Side-chain swaps in a minibinder against a PAS fold protein

The starting design is an 83-residue minibinder that lays two helices, and the loop between them, against the strands of a PAS fold protein from Nereida ignava.

Starting design: MSEAESIARALFAGLVSAAKSSEESADGFDVEVFRNFLQDNFGFDKKEIKRVVRRIKEEVKKNKDKLSEDKLKYIEKQLKKLE

Target, possibly one domain of the full protein: MDLMMDETNLSVEILETDGRIIRENNMSQSHFGVGERKGLHWEMLWPASVREAIAAAICSSADGLTVRVEHKRVDSSGVSRLWAAVLAPITYGPDDITAIMVVSHPQSANQPV

The two are predicted to dock like this:
């Protein structure tokens, strides 16, 4: 049972530096489906037409950059919306990037695309 | 850079992105969701979360010229919920 706190429409994932999903919040599960996604590559959650661009954004974030990507996605309810995601490196000590944090949200208020 | 600081910068970037997209809908960035996320995933206590919030506020100050006044007010309102 999900709590009312999931009403923010924000998905958060923690990725390994190669893009595999380590953790996700309840909102990510609400938007994109209940199930075991740990270990799947995050770019696979996007339409095939943009997976190469999403994988490049993951690589850029693993190299130390904060990157924003934007594209249509279909959520678990079948609704297509424009989504934005921000990918940023998580560091442990200098020069030691250990993970990527991703924050995603619908870009268009109230308008399916 | 510490783990807490890198998390704060990531959350700030996500907060800015969400604030830009939410101008019409009242669907804003809710930092209480991220507070619970930090507790559940990194074991942060209340002092560590206050430090993350303070660091996000510093990032807001550094970037205030890039944000509209309404978005700044929205972001600052959300950050007060964590305090």
């Amino acid at each position: 049972m999900d709590l009312m706190m999931d009403e923010t429409n924000l998905s958060v994932e923690i990725l390994e530096t190669d893009g595999r999903i380590i953790r996700e919040n309840n909102m990510s599960q609400s938007h994109f489906g209940v199930g075991e996604r740990k270990g799947l590559h995050w770019e696979m959650l996007w339409p095939a037409s943009v997976r190469e661009a999403i994988a490049a954004a993951i690589c850029s974030s693993a190299d130390g950059l904060t990157v924003r990507v934007e594209h249509k996605r279909v959520d678990s309810s079948g609704v297509s919306r424009l989504w934005a995601a921000v990918l940023a490196p998580i560091t442990y000590g200098p020069d030691d990037i250990t993970a990527i944090m991703v924050v995603s949200h619908p870009q268009s208020a109230n308008q399916p695309v | 850079m510490s783990e807490a600081e890198s998390i704060a910068r990531a959350l700030f970037a996500g907060l800015v992105s969400a604030a830009k997209s939410s101008e019409e809908s009242a669907d804003g960035f809710d930092v209480e969701v991220f507070r619970n996320f930090l507790q559940d995933n990194f074991g942060f206590d209340k002092k560590e979360i206050k430090r993350v919030v303070r660091r996000i506020k510093e990032e807001v100050k550094k970037n205030k010229d890039k944000l509209s006044e309404d978005k700044l007010k929205y972001i600052e309102k959300q950050l007060k919920k964590l305090e």

At the binder's N-terminus, M1, E3 and S6 hydrogen-bond to target T91. Along helix 1, I7, A10 and L11 gather around target M101, while S17 and A18 meet target H105. The loop sets F29 against target L10, and helix 2 rests F34 and F37 on target V12.

Every structure here is computed, and so is every verdict on whether binding rises, falls or holds; none is measured. Each step makes one or two swaps in the parent, the best design up to that point.

Step 1. Together, the loop swaps A26G and D27I are expected to help. Neither old residue holds a steady contact, whereas I27 lies against target N9 and G26 grazes target E7 and T8. The new packing, the lost charge or glycine's backbone freedom could each contribute. Both swaps pass into the parent.

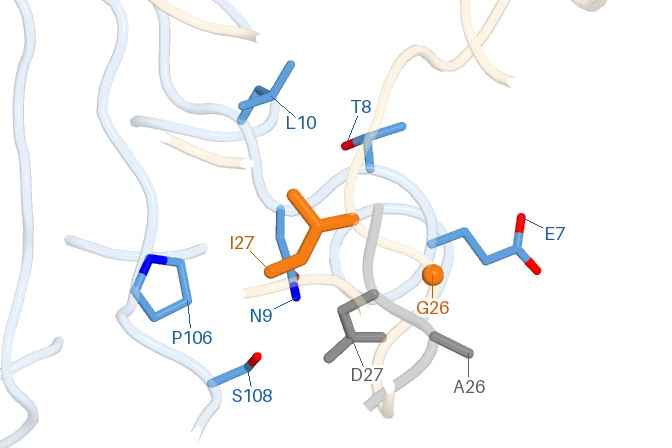
A26G and D27I near target E7, T8 and N9, with old side chains gray, new ones orange and target residues blue. Dashes in these pictures mark polar contacts in a single prediction; the discussion ignores those that don't recur across predictions.

Step 2. S17G, in helix 1, is expected to hurt badly. The serine hydrogen-bonds to target R68 and H105 and also leans on that histidine. Glycine has no hydroxyl to offer and tends to loosen a helix, which may explain why the variant cannot be reliably placed on the target. S17 stays.

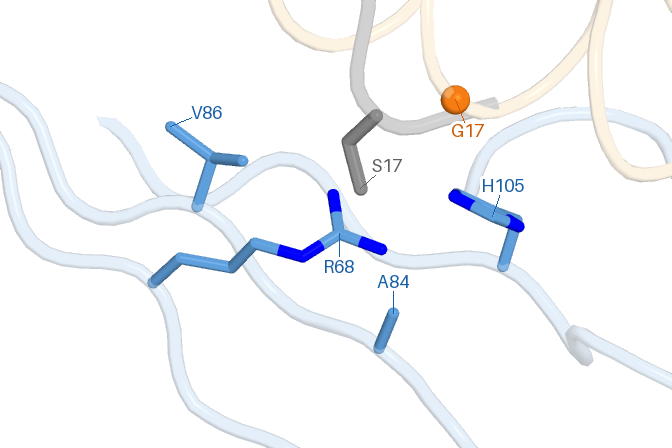
S17G beside target R68, V86 and H105.

Step 3. With I27L and F37Y, the design is expected to be a much weaker binder. In the parent, I27 touches target N9, and F37 sits on target V12, I14 and N25. The variant has no dependable bound structure. A tyrosine hydroxyl may be awkward on this partly nonpolar patch, but the loop swap could share the blame. Neither is kept.

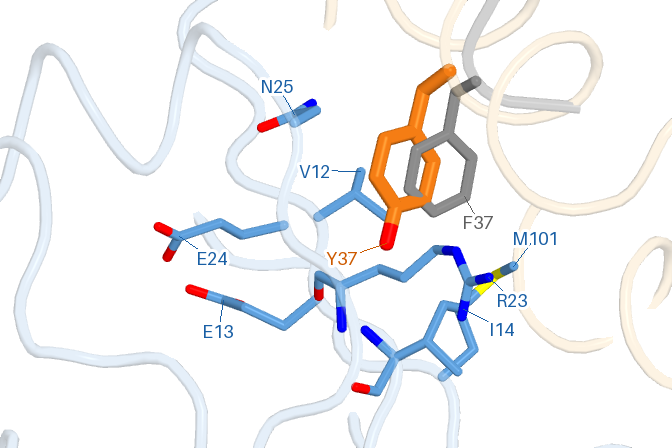
F37Y, overlaid on the parent's pose, with target V12, I14 and N25.

Step 4. E3P and F42H are expected to hurt considerably. The backbone of E3 hydrogen-bonds to that of target T91, which proline, lacking an amide hydrogen, only brushes. In helix 2, F42 covers target I14 and M101, while the more polar histidine just reaches target R23. Either loss could matter, and the parent stands.

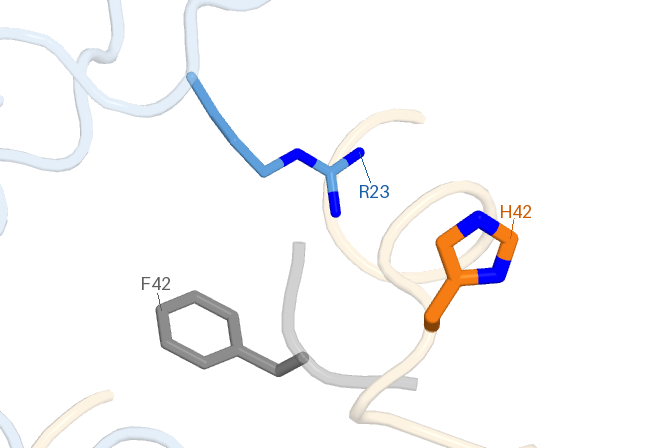
F42H near target R23, with the parent overlaid on the variant's pose.

Step 5. Combining M1I with L11E is expected to give a far weaker binder. M1 only skims target T91, G93 and P94, but L11 presses against target M101. The variant's position is uncertain, so the cause must be inferred: a carboxylate in place of a leucine facing methionine is the likelier culprit. Both swaps are dropped.

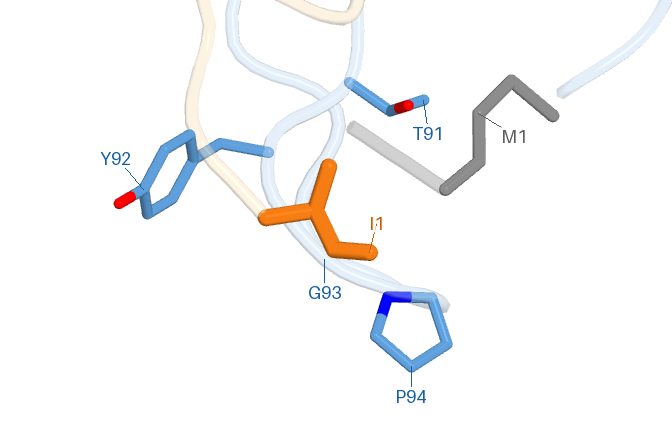
M1I, overlaid on the parent's pose, with target T91, G93 and P94.

Step 6. The helix 1 pair I7Q and S21T is expected to hurt severely. I7 normally contacts target I90 and M101, and S21 contacts target Q107; after the swaps, no convincing arrangement emerges. Glutamine brings a polar amide to a greasy patch, and threonine branches close to the helical backbone. Either may be responsible, and the parent is unchanged.

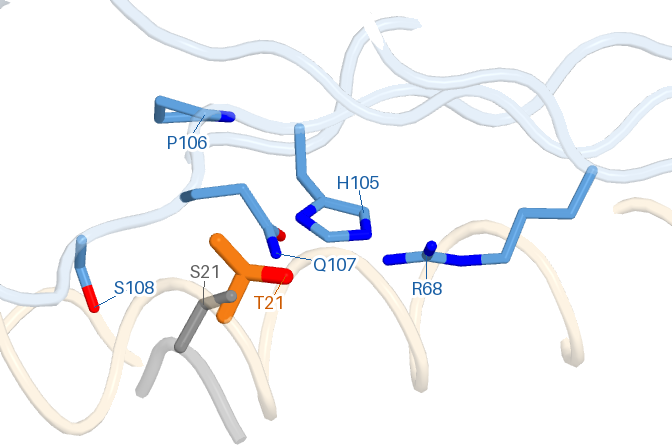
S21T, overlaid on the parent's pose, with target H105, P106 and Q107.

Step 7. A13G is expected to hurt. Alanine lightly touches target T66 and V86, and glycine retains only the touch on V86. So small a contact change explains little, and the cost may instead come from a less stable helix 1. A13 remains.

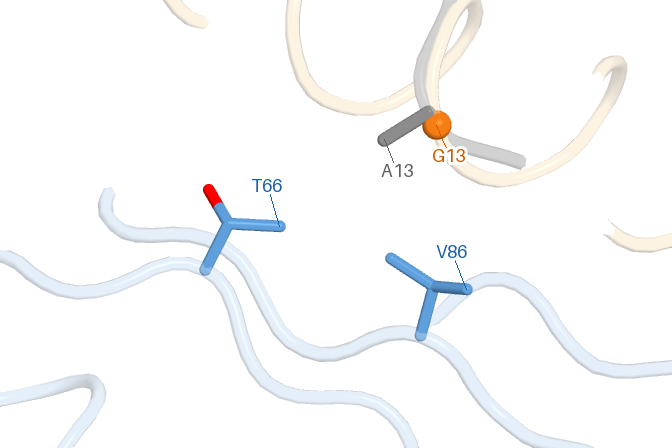
A13G opposite target T66 and V86.

Step 8. The A18I variant is expected to be a much weaker binder. Isoleucine still meets target H105 and also reaches target L10, but alanine's backbone hydrogen bond to that histidine disappears. A side chain branched at its β-carbon may fit poorly here despite the added contact. The swap is discarded.

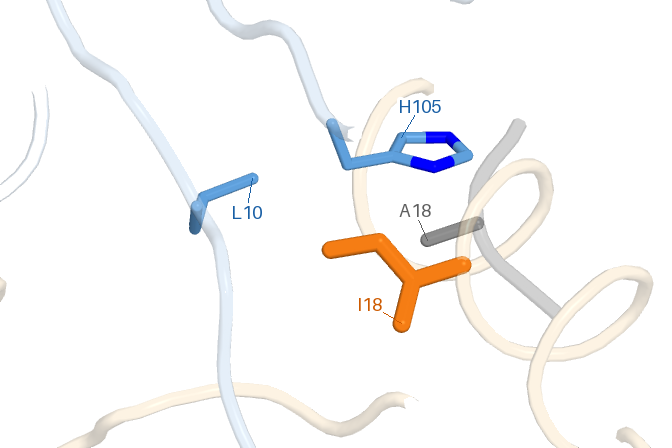
A18I beside target L10 and H105.

Step 9. F29Y, in the loop, is expected to help. The ring stays on target L10 and now meets target T8 and H105, and the tyrosine hydrogen-bonds to H105 and the backbone of target P106. Its hydroxyl probably supplies polar anchoring without sacrificing packing. Elsewhere, binder V33 gains target N9 and L10. These gains apparently outweigh the costs: A18 loses its hold on target H105, N41 loses a hydrogen bond to target R23, and K20 approaches the like-charged target R68. Y29 joins the parent.

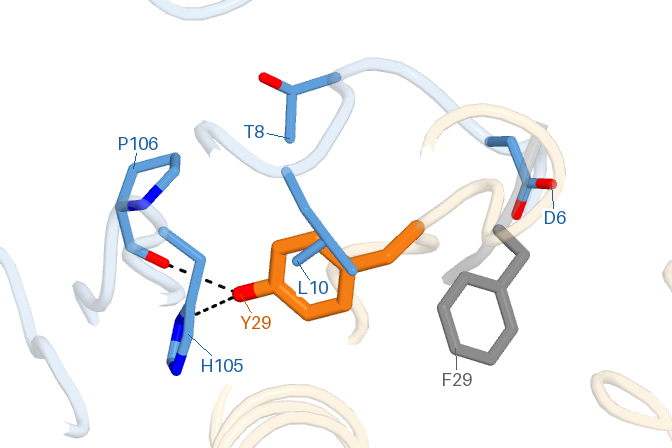
F29Y with target T8, L10, H105 and P106, the parent overlaid on the variant's pose.

Step 10. A13L with I27N is expected to hurt greatly. Leucine settles against target T66, which alanine only grazed, while position 27 trades faint contacts around target P106 to S108 for faint ones with target L3 and A109. Binder Y29 loses its hydrogen bond to target H105, and S17 its packing on target R68. Those indirect losses may explain the result, though neither swap is isolated. The parent stays.

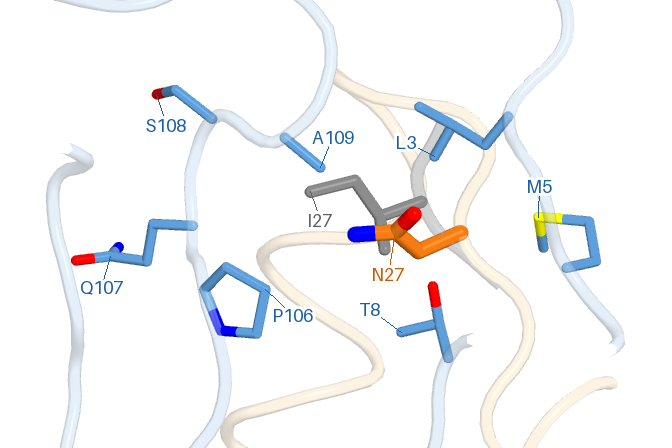
I27N with target L3, T8 and P106 to A109.

Step 11. G26A and F37R are expected to make a far weaker binder. G26 has no lasting contact in this parent, whereas F37 spans target V12, I14 and R23 to N25. The variant yields no trustworthy complex. Arginine plausibly suits neither the nonpolar residues nor the positive charge of target R23, although alanine could also strain the loop. Neither swap is retained.

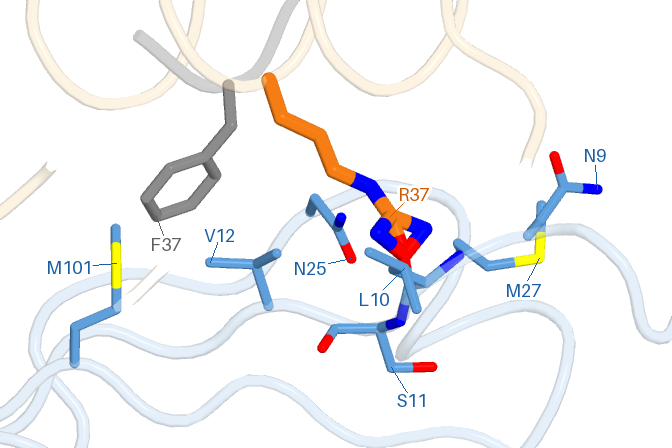
F37R among target V12, N25 and M101.

Step 12. Swapping in A10K and A13T is expected to hurt sharply. A10 lies against target M101, and A13 at the edge of target T66 and V86. The new residues cannot be located with confidence. A long, charged lysine may not fit where a methyl group did, and threonine favors helices less than alanine does. Both alanines stay.

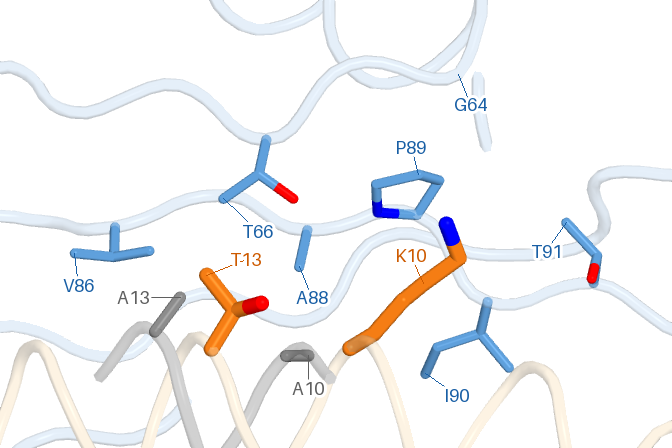
A10K and A13T facing target T66, V86, A88 and I90.

Step 13. S6H alone is expected to produce a much weaker binder. Histidine still touches target I90 but gives up serine's hydrogen bond to the backbone of target T91. Binder M1 also loses its bond to T91, and I7 leaves target I90, although F42 gains target I90 and Y92. The larger ring seems to disrupt the fit of the N-terminus, and S6 is kept.

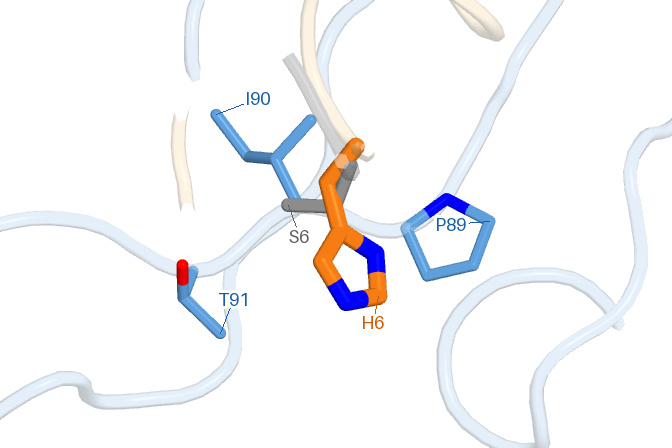
S6H next to target P89, I90 and T91.

Step 14. I27L, now paired with F37W, is expected to hurt a great deal. Leucine makes firmer contacts than I27, reaching target N9 and P106. Tryptophan keeps target V12 and I14 but exchanges R23 to N25 for M101. The binder shifts, and Y29 loses its hydrogen bond to target H105. The bulkier ring may drive that movement, though leucine cannot be cleared. The parent is retained.

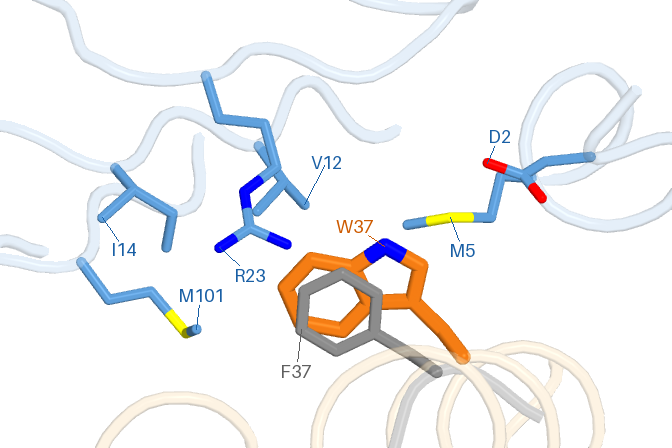
F37W with target V12, I14 and M101, the parent overlaid on the variant's pose.

Step 15. With G14A and A18M, the design is expected to be a much stronger binder. Both helix 1 positions turn marginal contacts into real packing, A14 on target V103 and M18 on target L10 and H105. Alanine probably steadies the helix, and flexible, unbranched methionine may fit where isoleucine did not. Elsewhere, E3 gains a hydrogen bond to the backbone of target G93 and F42 reaches target Y92, while some packing is lost, including that of F37 on target R23. The credit cannot be divided between the swaps, and both enter the parent.

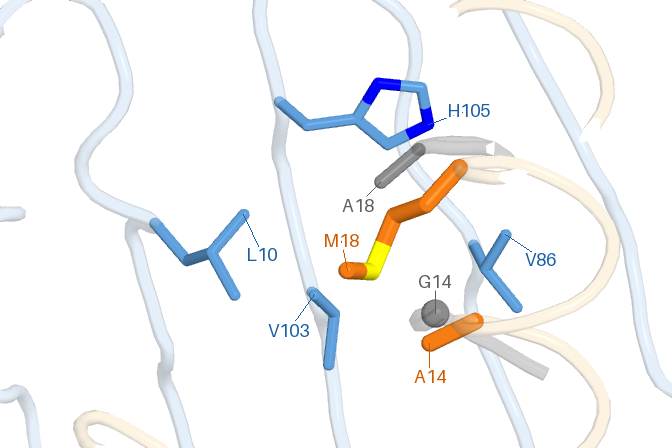
G14A and A18M against target L10, V86, V103 and H105.

Step 16. A14E and S25N are expected to hurt heavily. A14 sits on target V103, while S25 scarcely reaches target S108. No reliable placement is found for the variant. Burying glutamate against valine is the more plausible cause, though asparagine is not tested alone. Both swaps are set aside.

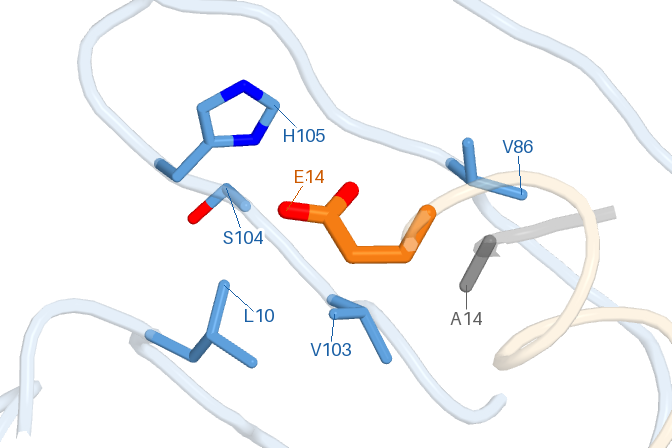
A14E near target V86, V103 and H105.

The best design overall comes from step 15 and carries G14A, A18M, A26G, D27I and F29Y. It is expected to be a much stronger binder than the starting design, and its interface is predicted with confidence.

Final design: MSEAESIARALFAALVSMAKSSEESGIGYDVEVFRNFLQDNFGFDKKEIKRVVRRIKEEVKKNKDKLSEDKLKYIEKQLKKLE

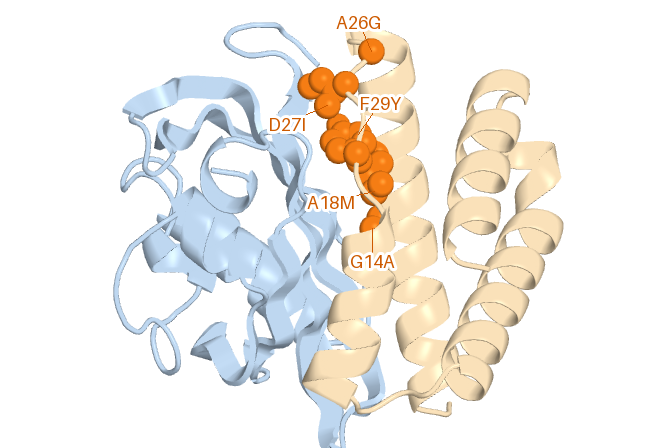
The final complex, with the target pale blue, the binder pale orange and side chains that differ from the start as orange spheres.

Against this target, the predictions favor a nonpolar center with polar anchors at either end. On helix 1, I7, A10 and L11 cover target M101, small A14 meets target V103, and flexible M18 reaches target L10 and H105. Helix 2 supplies phenylalanines: F34 on target L10 and V103, and F37 and F42 around target I14. The favored anchors are serine at 6 for target T91, serine at 17 for target R68 and H105, and tyrosine at 29 for target H105 and P106. In the loop, G26 and I27 are favored as a pair.

The predictions disfavor glycine at binder positions 13 and 17, histidine at 6 and β-branched isoleucine at 18. With less certainty, because the swaps came in pairs, they also argue against charge at 10, 11, 14 or 37, polar groups at 7 or 42, and larger rings at 37. Added contact does not by itself improve predicted binding, particularly when an anchoring hydrogen bond is lost along the way.